Student: The site has a lone tryptophan, on a strand beside an alanine-rich helix. It belongs to UPF0102 protein XPR_3720 from Xanthomonas arboricola pv. pruni, and the binder is a nanobody, numbered sequentially rather than by an antibody scheme.

Target: MPAARQQRGAAVEAAARALLEQAGLRLVVGNANYRGGELDLVMRDGQALVFVEVRYRRDNRFGGGAASVDARKRRKLVLAAQLFLAHHPALATLPCRFDVVEASGEPPVLNWIRDAFRADDC

Starting nanobody: QVQLQESGGGLVQAGGSLRLTCALSERTFSRDDLGWFRQPPGKEREFVASLQNDDGKTHYTDSVKGRFTISRDNAENTLYLQMNSLKTEDTAVYYCAAIEYLDSNGQTARVYWGQGTQVTVSS

How do they meet?

Tutor: Every structure and outcome here is computed, and none is measured. The nanobody's framework and CDR3 cover the target helix around Ala14, Ala15, Ala18 and Leu19, while CDR1 and CDR2 reach Gln22. CDR3 also pairs its backbone with the target strand at Leu110 and Trp112.

Student: What does p.Tyr101Ala do in CDR3?

Tutor: It is predicted to bind far worse. Tyr101 rests against target Leu19, and with alanine no reliable pose emerges. Removing the ring probably uncovers that hydrophobic patch or unsettles the loop.

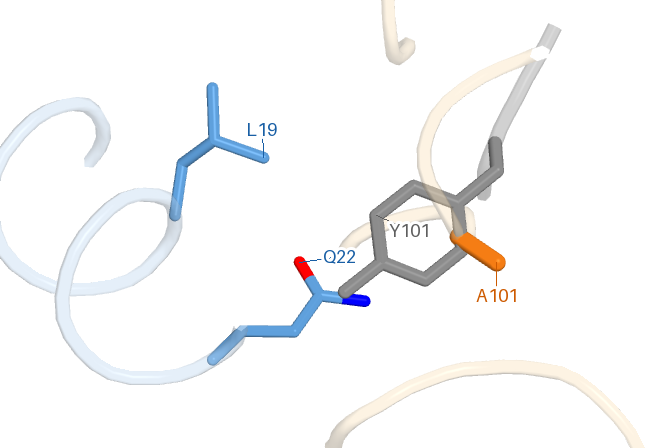
The p.Tyr101Ala swap near target Leu19 and Gln22, with the old side chain gray, the new one orange and target residues blue. Each close-up shows one of several predicted models, with close polar atoms joined by dashes; the text follows the consensus of the predictions, so the two can differ.

Student: And p.Leu102Ile/p.Ala109Met/p.Arg110Met, all in CDR3?

Tutor: This variant is expected to reduce affinity sharply. The original residues touch target Val109, Leu19 and Pro107, respectively, and Ala109 also pairs with the backbone of target Leu110. The variant has no convincing pose, and no single swap can be blamed.

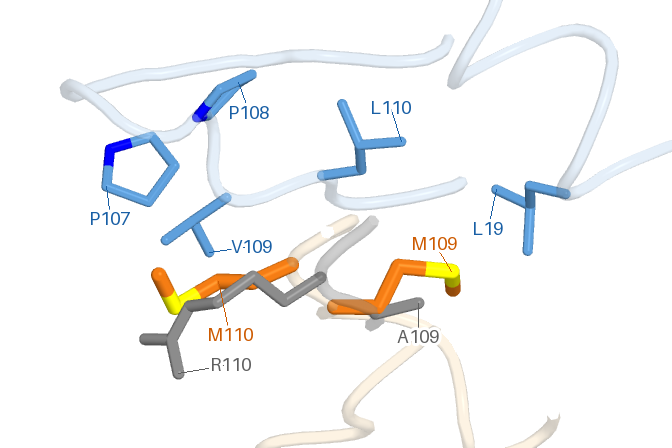
The p.Ala109Met and p.Arg110Met swaps near target Leu19 and Pro107 through Leu110.

Student: What about p.Arg110Phe alone?

Tutor: It is predicted to be very harmful. Arg110 lies against Pro107 in a target loop, whereas phenylalanine leaves the docking uncertain. A rigid ring may be a poor substitute for a flexible chain with a water-friendly tip.

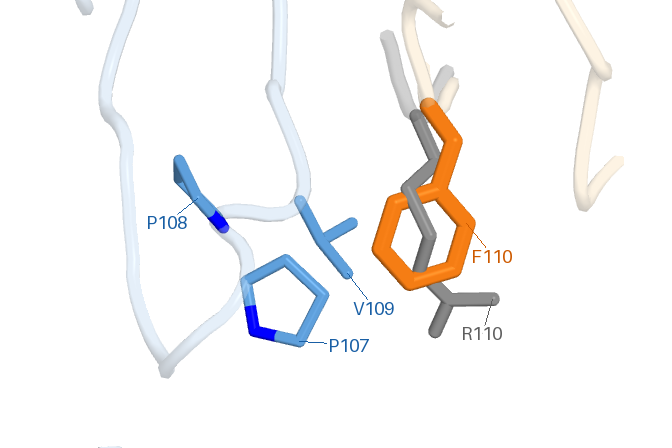
The p.Arg110Phe swap near target Pro107, Pro108 and Val109.

Student: How does p.Ala109Ile fare?

Tutor: It is a poorer predicted binder, with no dependable pose. Ala109 points its methyl at target Leu19 while its backbone bonds to Leu110, so a branched side chain may crowd that junction.

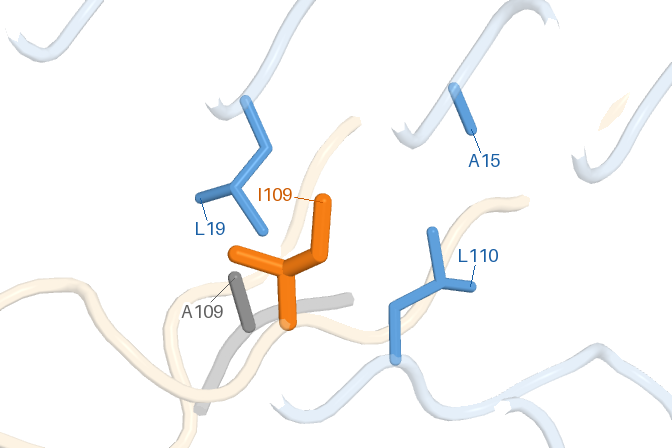
The p.Ala109Ile swap near target Ala15, Leu19 and Leu110.

Student: In CDR2, what comes of p.Gln52Arg?

Tutor: It is predicted to bind better and becomes the current lead. Gln52 hydrogen-bonds to the backbone of target Gln22, yet arginine only grazes that residue. The contacts don't explain the gain.

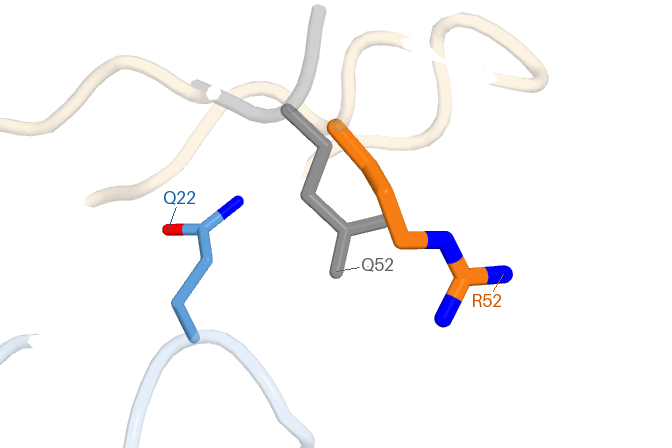
The p.Gln52Arg swap near target Gln22.

Student: With Arg52 in place, what about p.Leu102Lys?

Tutor: It is predicted to be harmless, but no improvement, so leucine stays. Lysine gives up the contact with target Val109, while binder Arg110 gains a hydrogen bond to the backbone of Pro107. The leucine contact seems dispensable.

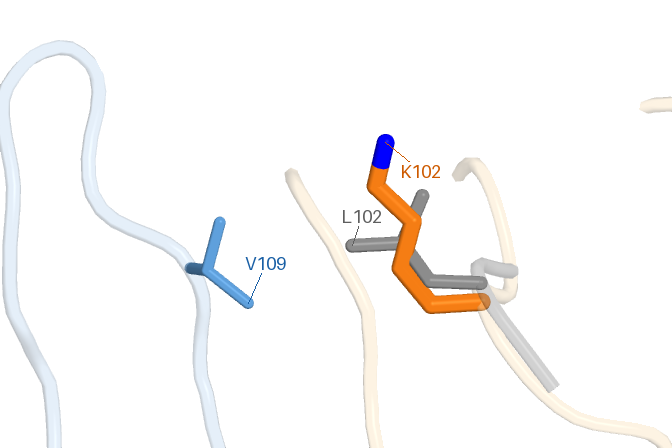
The p.Leu102Lys swap near target Val109.

Student: And p.Val111Ile, further along CDR3?

Tutor: That swap is predicted to diminish binding. Valine sits against target Ala15. Isoleucine reaches Leu110 as well, but binder Ile99 loses its contact with Leu19. The extra carbon may disturb neighboring packing.

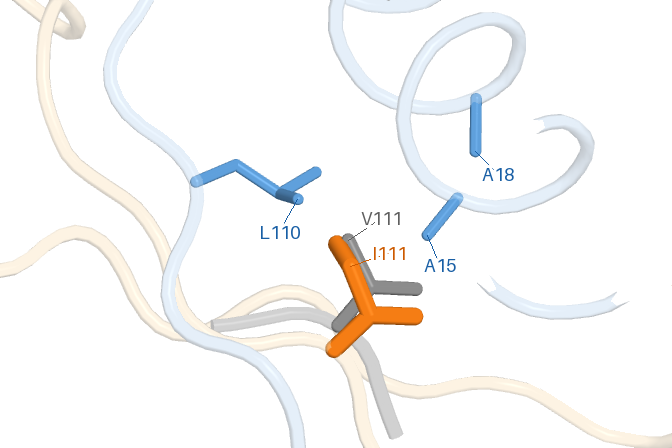
The p.Val111Ile swap near target Ala15, Ala18 and Leu110.

Student: How about p.Tyr101Pro/p.Gln107Tyr/p.Ala109Ile?

Tutor: The combination is predicted to bind much worse, and its placement is unresolved. In the current lead, Tyr101 brushes target Leu19 and Gln22, Gln107 hydrogen-bonds to Asn111 and the backbone of Trp112, and Ala109 pairs with Leu110. Ile109 is already unfavorable alone, so this says little about the other swaps.

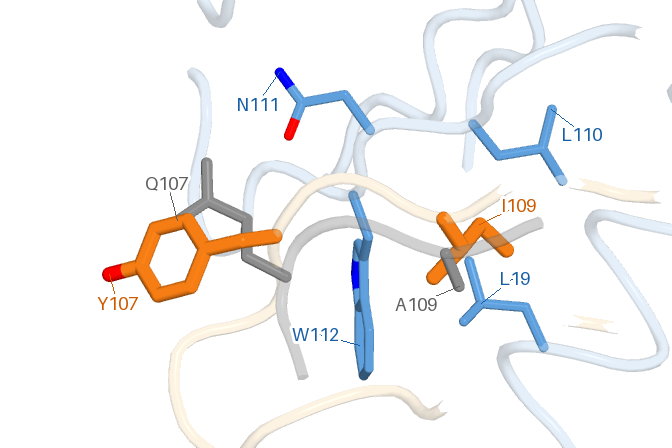
The p.Ala109Ile and p.Gln107Tyr swaps near target Leu19, Leu110, Asn111 and Trp112.

Student: What of p.Asp33Thr/p.Leu34Gln/p.Ile99His, spanning CDR1 and CDR3?

Tutor: Together they are expected to reduce affinity. Thr33 still touches target Gln22 but lacks aspartate's hydrogen bond, and Gln34 loses leucine's faint contact there. His99 bonds to the backbone of Ala15, abandoning isoleucine's packing on Ala18, Leu19 and Gln22. That lost cover may outweigh new framework contacts, though the swaps can't be separated.

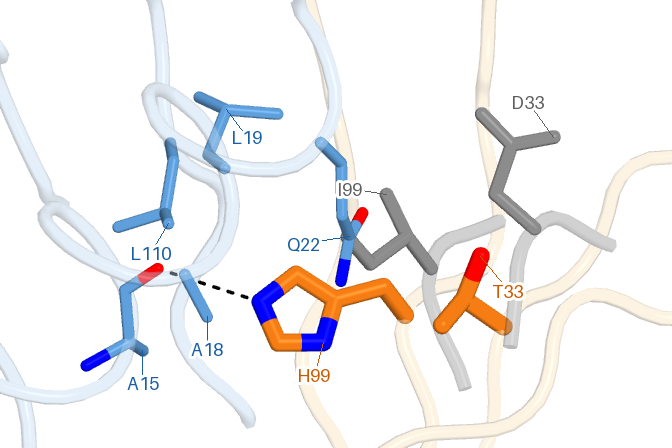
The p.Ile99His and p.Asp33Thr swaps near target Ala15, Ala18, Leu19, Gln22 and Leu110.

Student: And p.Ala109Glu?

Tutor: It is a far poorer predicted binder, lacking any trustworthy pose. Where alanine pairs with target Leu110, glutamate would presumably force both bulk and charge among leucines.

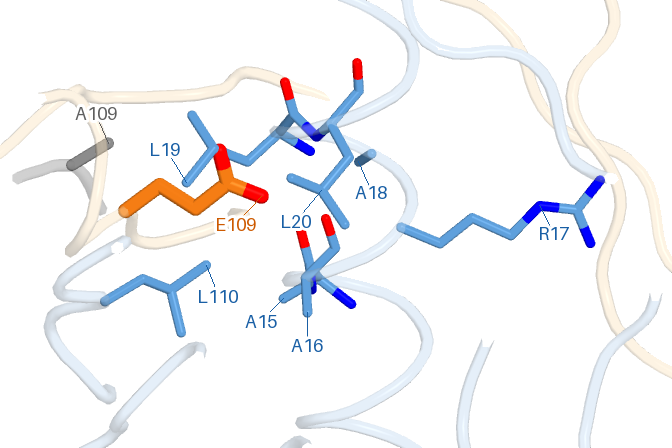
The p.Ala109Glu variant laid onto the earlier design's pose, near target Ala15 through Leu20 and Leu110.

Student: What happens with p.Ile99Phe?

Tutor: It is predicted to boost binding, and this variant becomes the current lead. Like isoleucine, phenylalanine contacts target Ala18, Leu19 and Gln22, and its broad ring plausibly covers the helix more fully. The backbone of binder Leu34 gains a hydrogen bond to Gln22, while binder Trp113 leaves Ala14.

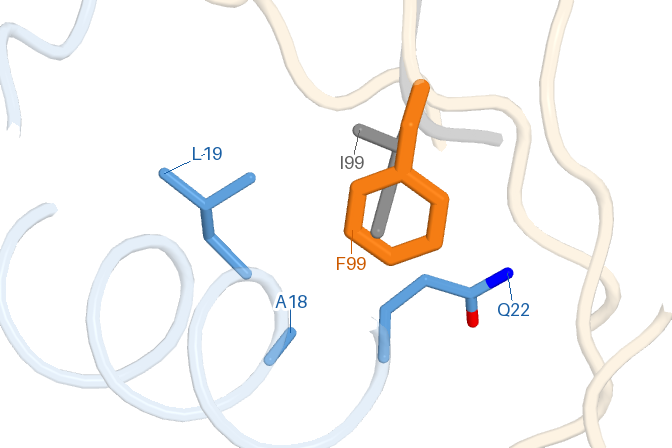
The p.Ile99Phe swap near target Ala18, Leu19 and Gln22.

Student: What about p.Asp33Ile/p.Lys57Arg/p.Gln107Leu, one swap in each CDR?

Tutor: The set is expected to enhance affinity and is carried forward as the current lead. Asp33 by now only skims target Gln22, whereas Ile33 packs against it and Leu19. Arg57 hydrogen-bonds with Gln22, where lysine has no lasting contact. Leu107 keeps the backbone pairing with Trp112 and trades the bond to Asn111 for packing on the tryptophan.

The pose also shifts. Binder Phe37 gains target Ala14 and Ala15, and Glu44 bonds to Gln6, while Phe99 leaves Ala18, Phe47 leaves Glu21 and the Leu34 bond goes. Better hydrophobic matching may contribute, but the credit belongs to the whole set.

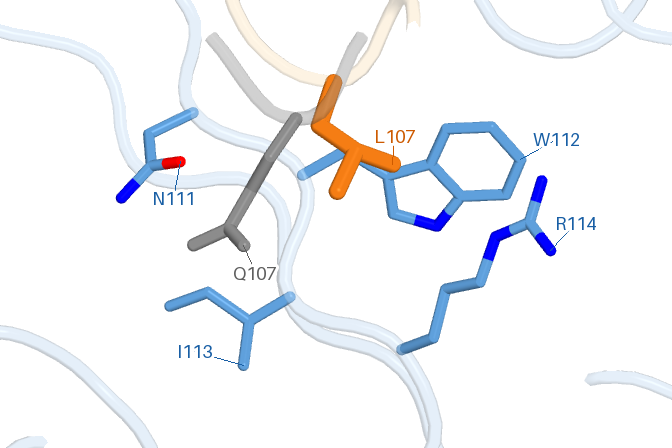
The p.Gln107Leu swap near target Asn111, Trp112, Ile113 and Arg114.

Student: From there, how does p.Arg52Ser/p.Phe99Tyr/p.Tyr112His do?

Tutor: It is predicted to bind worse. Ser52, like arginine, hardly reaches target Gln22. Tyr99 keeps phenylalanine's contact with Ala15, adds a bond to its backbone and touches Leu19, but His112 largely loses tyrosine's packing on Pro107. The Glu44 bond to Gln6 and the Arg57 backbone bond to Gln22 also disappear. These losses may outweigh the gains, with no one swap isolated.

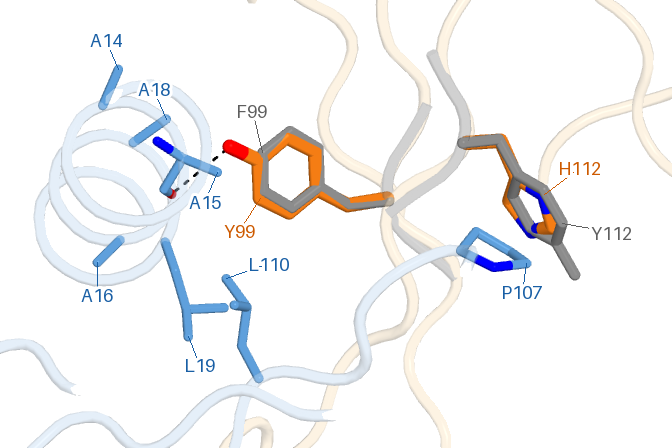
The p.Phe99Tyr and p.Tyr112His swaps near target Ala15, Leu19, Pro107 and Leu110.

Student: And p.Gly106Ala in CDR3?

Tutor: Predicted binding is essentially unchanged, so glycine stays. It skims target Leu19 and Trp112, and alanine skims only Trp112. The added methyl seems to have little to press against.

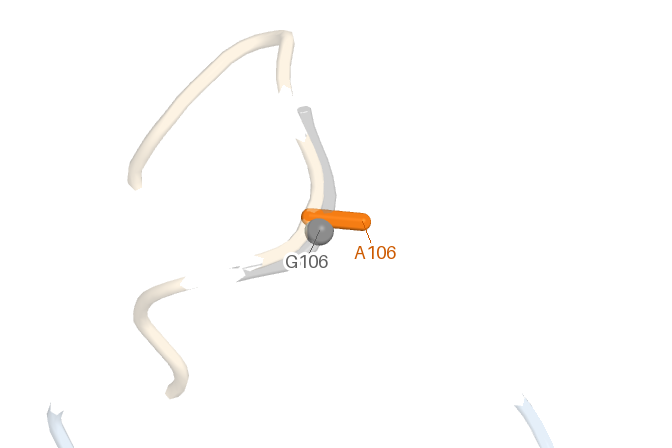
The p.Gly106Ala swap, with no target residue close enough to be drawn.

Student: What does p.Ala109Gly do?

Tutor: It is predicted to diminish binding greatly. The backbone pairing with target Leu110 survives, but the Glu44 bond to Gln6 and the Arg57 backbone bond to Gln22 are lost. Glycine may leave a gap or loosen the paired strand.

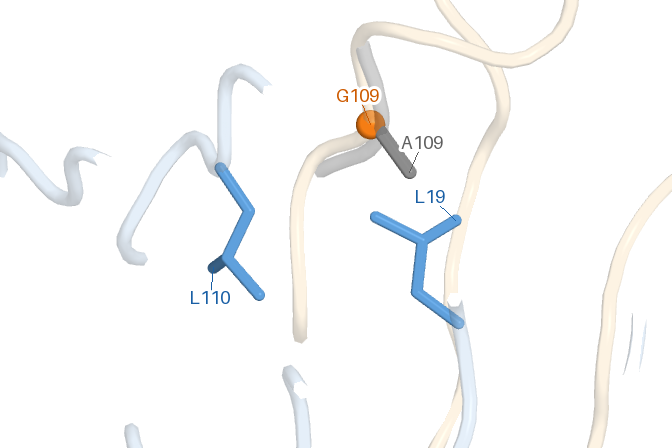
The p.Ala109Gly swap near target Leu19 and Leu110.

Student: And p.Ala109Ile, this time in the current lead?

Tutor: Here it is predicted to be very harmful. Isoleucine keeps the backbone pairing and adds packing on target Leu19 and Leu110. However, binder Ile33 loses Leu19, Phe47 loses Arg17, and Glu44 gives up Gln6 and approaches the like-charged target Glu13. Although Phe99 regains Ala18, the extra bulk seems to push the nanobody into a poorer fit.

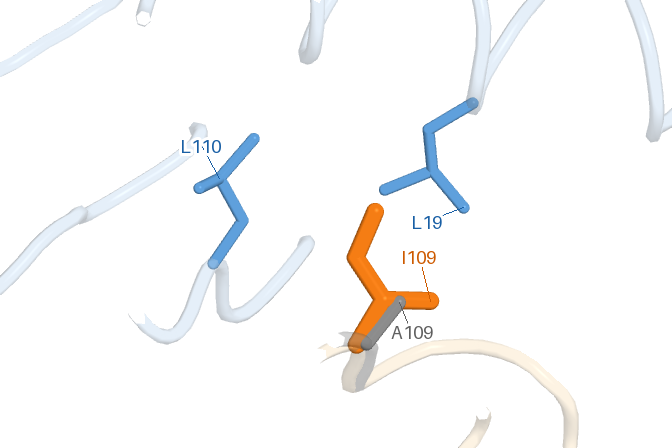
The p.Ala109Ile swap near target Leu19 and Leu110.

Student: What about p.Leu107Val?

Tutor: It is predicted to bind about equally well, and leucine stays. Both residues pair with the backbone of target Trp112 and pack against it, so either aliphatic shape appears to serve.

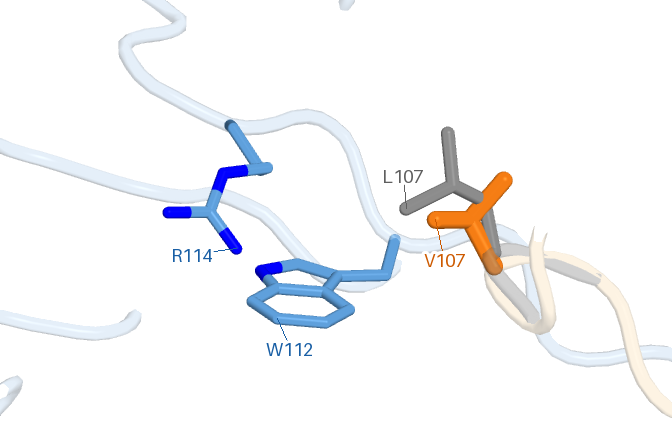
The p.Leu107Val swap near target Trp112 and Arg114.

Student: Which design comes out best overall?

Tutor: The one carrying p.Asp33Ile/p.Gln52Arg/p.Lys57Arg/p.Ile99Phe/p.Gln107Leu. It is predicted to bind far better than the start, with a confidently modelled interface.

Final nanobody: QVQLQESGGGLVQAGGSLRLTCALSERTFSRDILGWFRQPPGKEREFVASLRNDDGRTHYTDSVKGRFTISRDNAENTLYLQMNSLKTEDTAVYYCAAFEYLDSNGLTARVYWGQGTQVTVSS

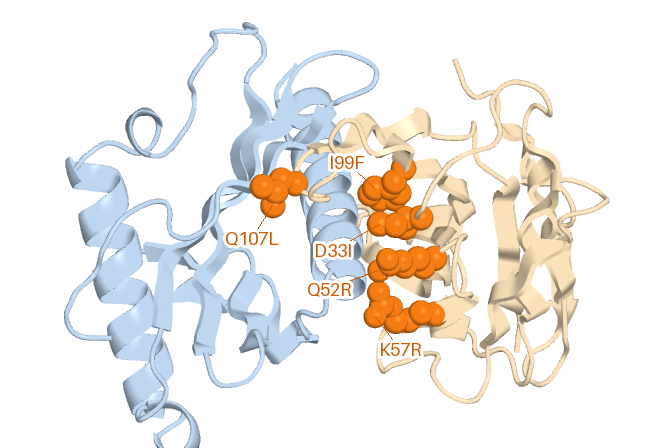
The whole final complex, with the target pale blue, the binder pale orange and side chains that differ from the start as orange spheres.

Student: So what does this target want from a binder?

Tutor: The predictions favor a CDR3 that pairs along the target strand, with binder positions 107, 109 and 111 bonding to the backbones of Trp112, Leu110 and Pro108. Position 109 wants alanine, apparently for its exact size, while 107 accepts leucine or valine.

Over the target helix, they favor hydrophobic cover from binder Phe99 and Tyr101, supported by framework Phe37 and Phe47. Around target Gln22, they favor Arg52, for unclear reasons, and Ile33 with hydrogen-bonding Arg57, a pair tested only alongside Leu107. Binder Arg110 and Tyr112 lie against target Pro107, while positions 102 and 106 show some tolerance.

The swaps to avoid in the binder are glycine, isoleucine or glutamate at 109, alanine at 101, phenylalanine at 110 and isoleucine at 111. An added local contact is no guarantee of better predicted binding when it costs contacts elsewhere.